# A nanobody against a HicA family toxin

The target is a bacterial addiction module toxin of the HicA family.

Target sequence: MPKRLNAREIEAFLKKGGFVLVSQEGSHRKWMNRSTGRMVIVPMHQGKELPIGTMMSIIKGSGLSKDFFGL

Starting nanobody, numbered sequentially rather than by an antibody scheme: EVQLVESGGGLVQPGGSLRLSCAASGVTYSDNTMGWFRQAPGKGREFVATHDRFLGRVRTNYADSVKGRFTISRDNAGNSVYLQMNSLRAEDTAVYYCLFVAILSVDEEIVDNYWGQGTQVTVSS

Predicted structure:
Amino acid sequence: MPKRLNAREIEAFLKKGGFVLVSQEGSHRKWMNRSTGRMVIVPMHQGKELPIGTMMSIIKGSGLSKDFFGL
Amino acid sequence: EVQLVESGGGLVQPGGSLRLSCAASGVTYSDNTMGWFRQAPGKGREFVATHDRFLGRVRTNYADSVKGRFTISRDNAGNSVYLQMNSLRAEDTAVYYCLFVAILSVDEEIVDNYWGQGTQVTVSS
């Protein structure tokens, strides 16, 4: 089983990767990389792991490698 | 496809003002971010400001170096973004690029980035 991260862990990696939180509405948090202009949306769920498809879409949209996230 | 046209750049003395405009065409997305990045000669691209529309809310963000001097805004239709630049300094000299980030699907977290070709701002005494 590939490792899955929760939203908090994903956001910690995004922050290390140069992303900053630019808006939040309900459980959706929008992050932008201030060097590249890339944006991703992270759905927040009480520390639960993200669905694998959602996690991979966020990683892909971020432009950071899977290795960067420890995956 | 989204196309971006910047205007309003030029030569200005320190302490002066300029207003940059960026018109987006081909836009059909209600959730999007428009903003400005800049690149000085020999330096990397730098965030300046964003105007974010997300799930019925509007938020603005500024780089610390421009807070209190620059104001980002949008027209009522939301297809154009403006950057009012006041109290300009020599270090504001750069090519300013318009950014448009479309949210294609909130559920799949799919976004697209579009960049303008840039407009030169030169602050020189």

The structures and binding effects described here, however plausible, were computed and not measured.

## CDR2 and CDR3 on the target's strands

Round 1 combined D52→W in CDR2 with V106→L in CDR3, and predicted binding was impaired. D52 had hydrogen-bonded to target S23 and formed a salt bridge with target K30, while V106 had rested against target H28. The variant had no reliable pose. Replacing a small acid with a bulky neutral ring was a plausible cause, but the two mutations could not be separated.

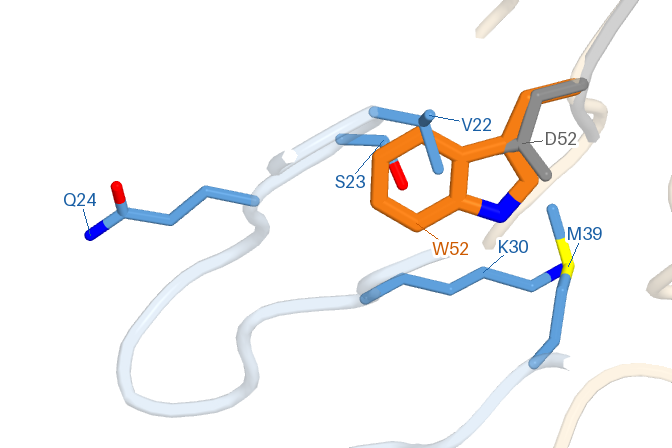
D52→W laid onto the earlier pose near target S23 and K30, with the old side chain gray, the new one orange and target residues blue. Dashes in these pictures mark polar contacts in a single prediction; a bond that most other predictions lack is treated as absent in the text.

Round 2 tried I103→W in CDR3, which weakened the modelled association relative to the running best, still the starting design. I103 had packed against target K30 and I41. With tryptophan the binder could not be placed confidently, perhaps because the ring needed more room than the site offered.

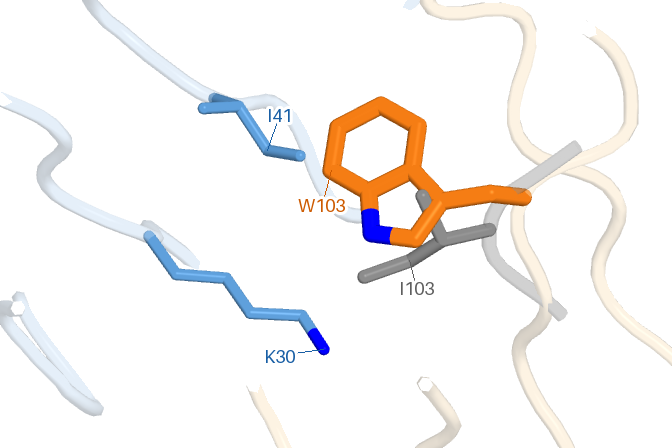
I103→W laid onto the earlier pose beside target K30 and I41.

Following N113→I in round 3, the target was expected to be bound less well. N113, in CDR3, had hydrogen-bonded to the backbone of target G37. An isoleucine side chain cannot make such a bond, which may explain why no dependable pose emerged.

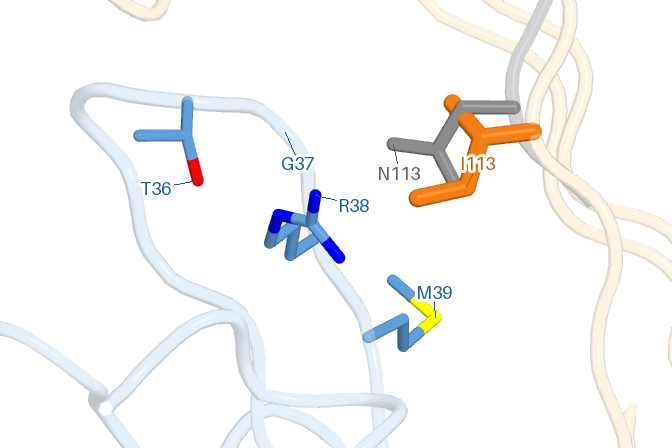
N113→I near target T36, G37, R38 and M39.

Round 4 paired E108→D with V111→I, both in CDR3, and was flagged as probably neutral for predicted affinity. E108 had only grazed target S57, and the shorter aspartate made no lasting contact. Position 111 traded packing on target M39 for packing on V40 and I41, apparently an even exchange. Neither mutation was kept.

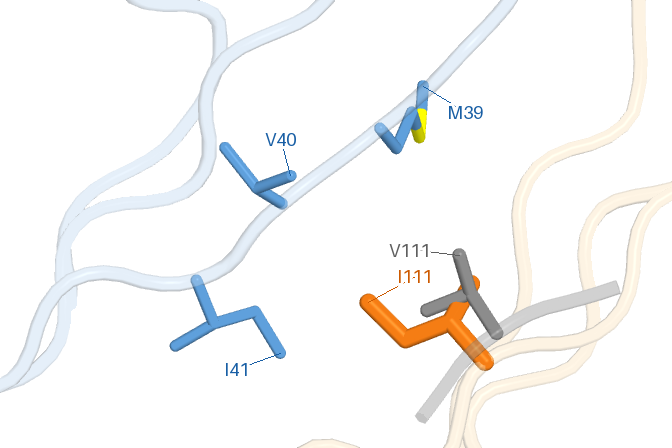
V111→I beside target M39, V40 and I41.

In round 5, the computed consequence of F54→R with R57→K was weakened binding. In CDR2, F54 had lain against target E25, H28, K30 and I41, and R57 had formed a salt bridge with E25. The variant's pose was uncertain. Losing the ring and placing a positive charge near K30 could both have hurt, though the lysine may have contributed too.

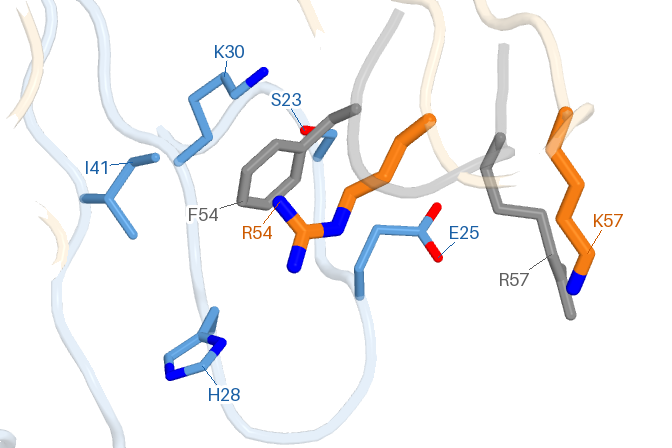
F54→R and R57→K near target E25, H28, K30 and I41.

Round 6 made D52→Y alone, which was predicted to leave a poorer binder than the running best. No convincing pose was found. Tyrosine is larger than aspartate and cannot replace its salt bridge to target K30, so this position seemed sensitive to size, charge or both.

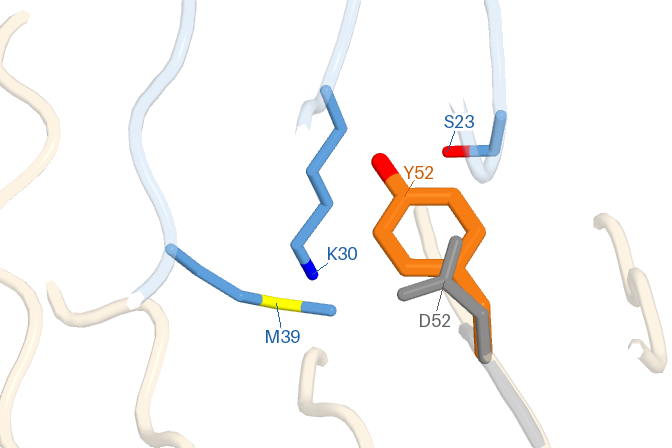
D52→Y laid onto the earlier pose near target S23, K30 and M39.

The R59→S variant of round 7 was essentially unchanged in predicted binding and was not kept. R59, in CDR2, had packed against target S23, whereas serine only brushed V22 and S23. The arginine's contact appeared to be worth little in this design.

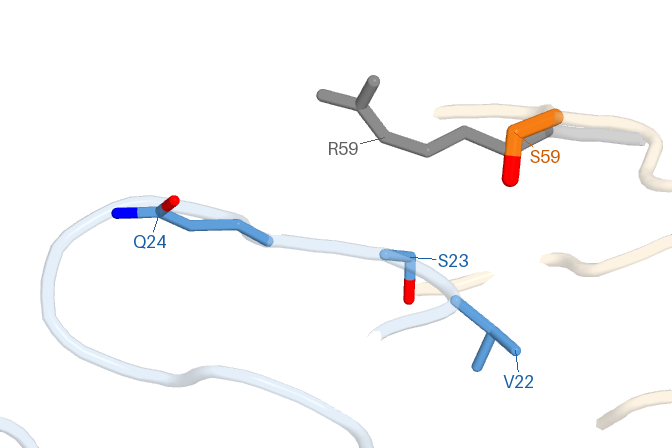
R59→S beside target V22, S23 and Q24.

In round 8, F54→V weakened the computed association relative to the running best, and the model did not settle on a pose. Valine is hydrophobic but probably too small to span target E25, H28, K30 and I41 as phenylalanine had. Even polar residues such as these offer carbon chains and ring faces for an aromatic side chain to cover.

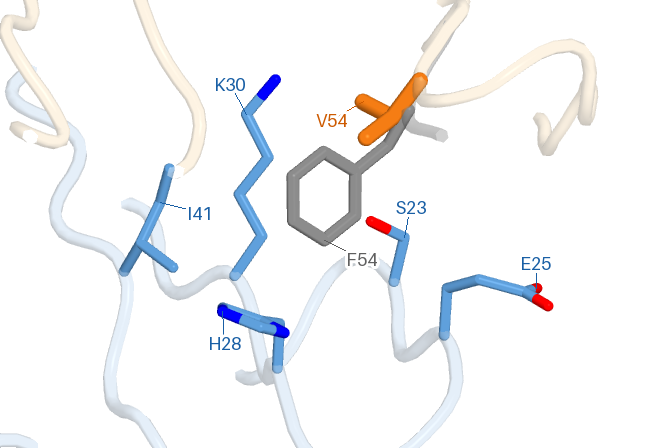
F54→V laid onto the earlier pose near target E25, H28, K30 and I41.

Following F54→W and V111→M in round 9, the target was predicted to be bound better, and this variant became the running best. W54 kept the phenylalanine's partners and extended to target S23 and Q24. M111 reached target V40 and I41 without giving up M39. Binder framework residue F47 also gained a backbone-to-backbone hydrogen bond with target R34. Broader packing was a likely explanation, but this round could not credit either mutation alone.

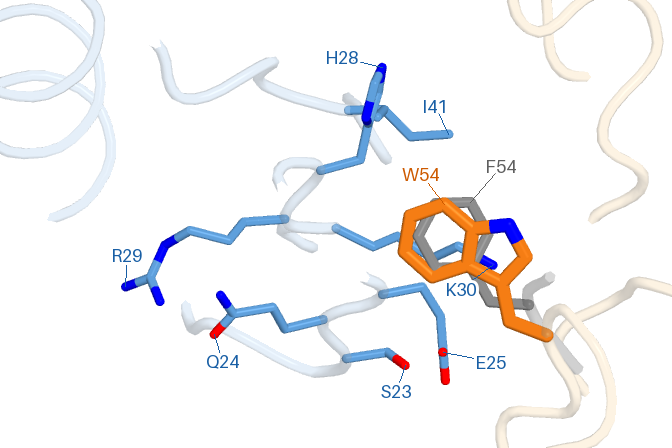
F54→W among target S23, Q24, E25, H28, K30 and I41.

## Around target M39 and K30

Round 10, V101→I in CDR3, was flagged for a possible loss of predicted affinity and was dropped. Both side chains packed against target M39, so the contacts did not explain the result.

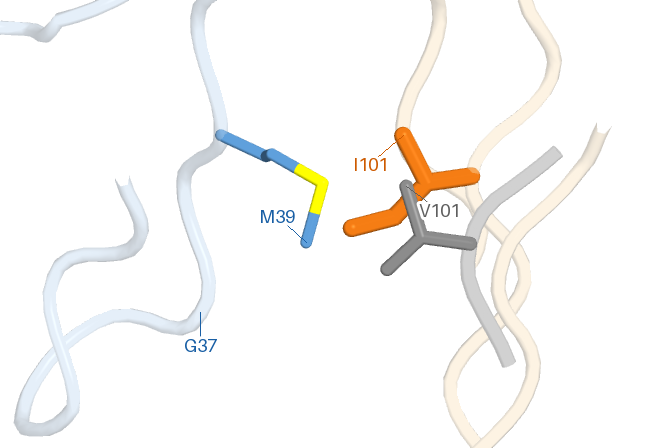
V101→I beside target G37 and M39.

The modelled consequence of D52→E in round 11 was weakened binding. Glutamate preserved the hydrogen bond to target S23 and the salt bridge to target K30, but binder R59 lost its packing on S23. Charge alone was evidently not enough, and the extra methylene may have disturbed the local fit.

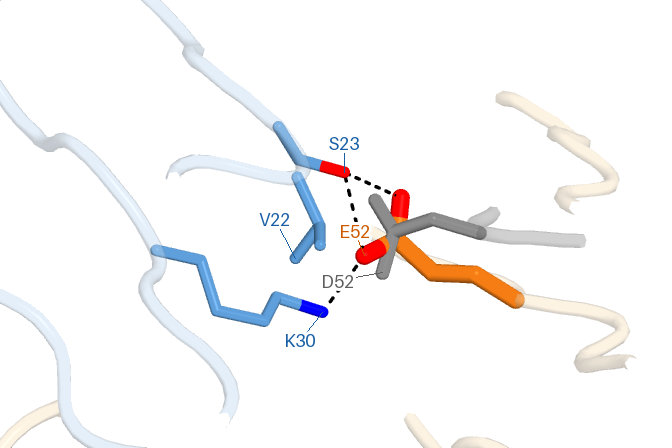
D52→E near target V22, S23 and K30.

Round 12 introduced N113→Q, which was predicted to make a better binder and was carried forward. The longer amide hydrogen-bonded to the backbone of target T36 as well as G37. Elsewhere in CDR3, I103 gained contact with target M39 and E109 with target S57, while M111 shifted from target V40 and I41 toward R38. Added reach with a polar tip seemed to suit this stretch of backbone.

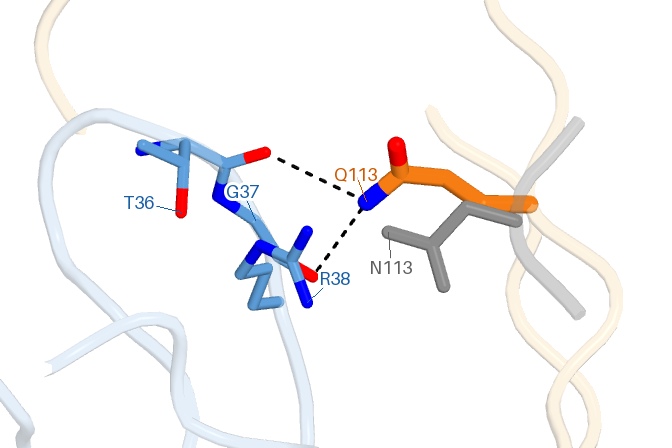
N113→Q beside target T36, G37 and R38.

Round 13 repeated D52→E on the new running best, and predicted binding was again impaired. The hydrogen bond and salt bridge survived, but position 52 no longer packed against target S23. Binder F37 lost target M32 and S35, and I103 lost target M39, although M111 regained target V40 and I41. The same result in two backgrounds suggested that aspartate's short length mattered.

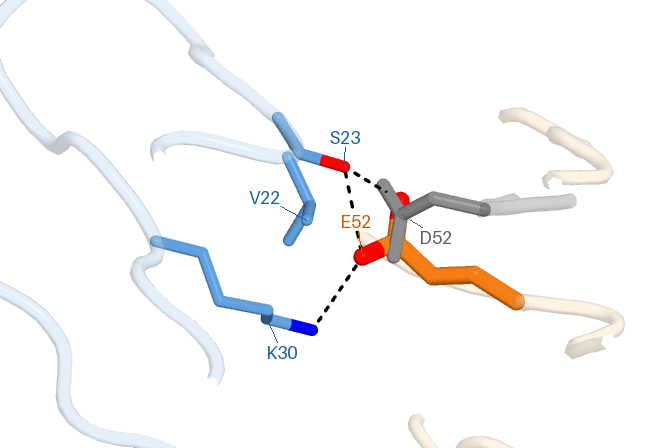
D52→E near target V22, S23 and K30.

## The target backbone at R38 and M39

In round 14, Q113→Y strengthened the predicted association and gave a new running best. Tyrosine exchanged the hydrogen bonds to target T36 and G37 for one to the backbone of M39, and it packed against target R38. Binder T33 regained a hydrogen bond to target K30, and E109 and M111 picked up target I41. Meanwhile I103 left target M39 and M111 left R38. Tyrosine probably helped by combining a packing surface with the hydrogen bonding that isoleucine had lacked.

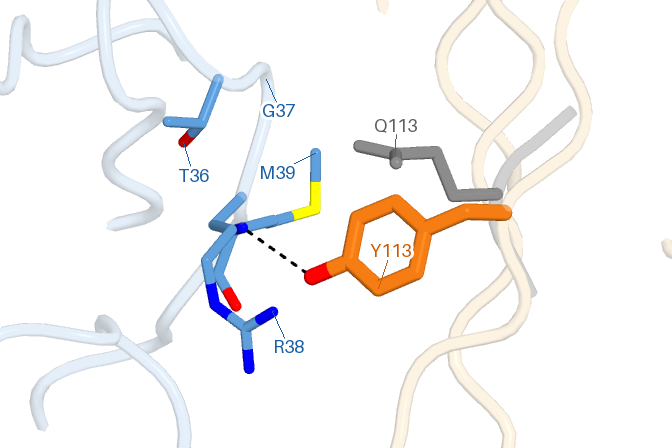
Q113→Y beside target T36, G37, R38 and M39.

## Around target I41 and K30

Following the reversion W54→F in round 15, the target was expected to be bound less well, so tryptophan stayed. Phenylalanine kept the other partners but missed target Q24. Binder R59 also lost a salt bridge to target E25, and M111 lost target M39. This isolated a benefit of W54 in this background, plausibly from its wider ring.

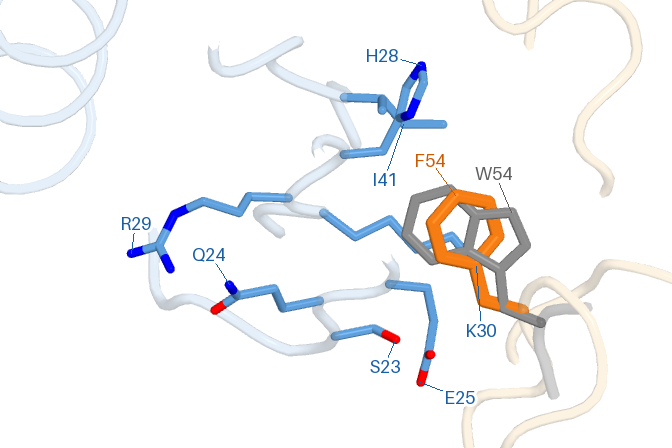
W54→F among target S23, Q24, E25, H28, K30 and I41.

Round 16, I103→S, was flagged as making little difference to computed affinity and was not adopted. I103 had packed on target I41, while serine held no stable contact. Binder V106 and E109 also lost their contacts with I41, but E108 moved against it and E109 hydrogen-bonded to target S57. The loop seemed able to compensate for a smaller residue here, unlike the bulky tryptophan.

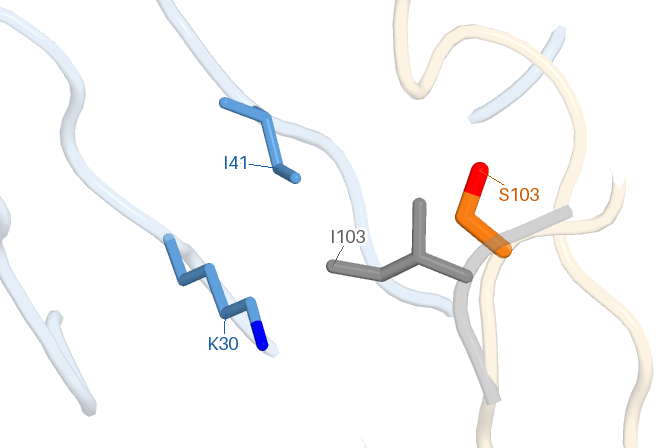
I103→S near target K30 and I41.

In round 17, the predicted consequence of T33→E in CDR1 was greatly weakened binding, and it was rejected. T33 had hydrogen-bonded to target K30 and packed against target M39. Glutamate formed a salt bridge with K30 but gave up M39. Binder F37 lost target M32 and S35, and T50 lost M32. Gains by F47 on target M32, L55 on H28 and R57 on E25 did not compensate. A longer, charged side chain was probably costly beside the methionines and the already acidic D52.

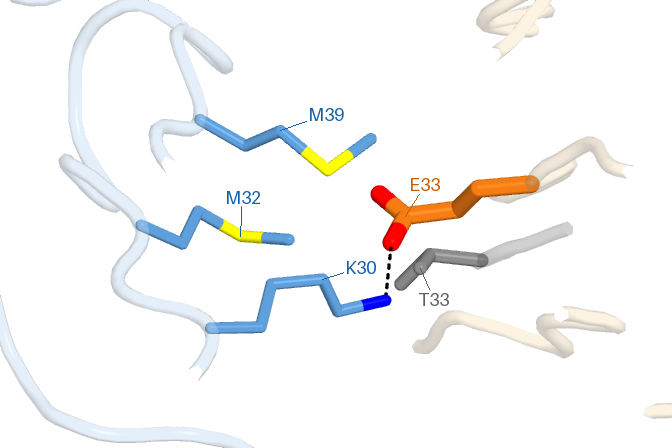
T33→E near target K30, M32 and M39.

## The whole interface

The best design overall came from round 14 and carried F54→W, V111→M and N113→Y. It had a confidently modelled interface and was predicted to bind far better than the starting design.

Its sequence: EVQLVESGGGLVQPGGSLRLSCAASGVTYSDNTMGWFRQAPGKGREFVATHDRWLGRVRTNYADSVKGRFTISRDNAGNSVYLQMNSLRAEDTAVYYCLFVAILSVDEEIMDYYWGQGTQVTVSS

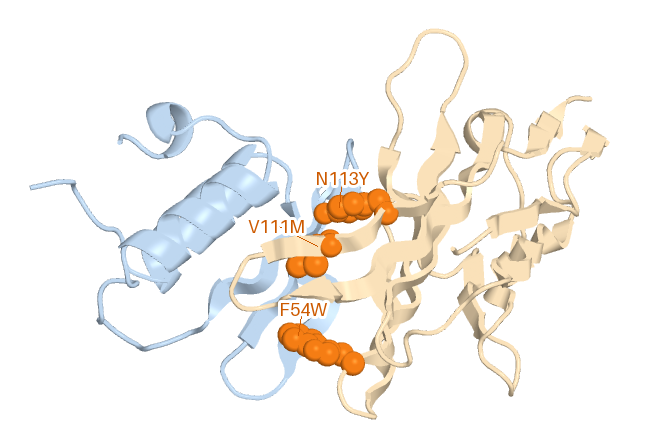
The final complex, with the target pale blue, the binder pale orange and the side chains that differ from the start as orange spheres.

The predictions favored a broad aromatic side chain at binder position 54, ideally tryptophan, covering target S23 to E25, H28, K30 and I41. Around target K30 they favored short polar residues, with D52 supplying the salt bridge and T33 a hydrogen bond. At binder position 113 they favored a side chain able to hydrogen-bond to the target backbone, best of all tyrosine, which also packed on R38.

Binder V101 and M111 gave hydrophobic cover to target M39, with M111 also reaching I41, although its own benefit was never isolated. Framework residues F37 and F47 lay against the target's M32 to G37 stretch and were not varied. Binder positions 59 and 103 each tolerated serine in the background tested.

The predictions argued against anything longer or bulkier at 52, valine at 54, isoleucine at 101 or 113, tryptophan at 103 and especially glutamate at 33. On this surface, a salt bridge did not make up for a side chain that appeared to fit poorly.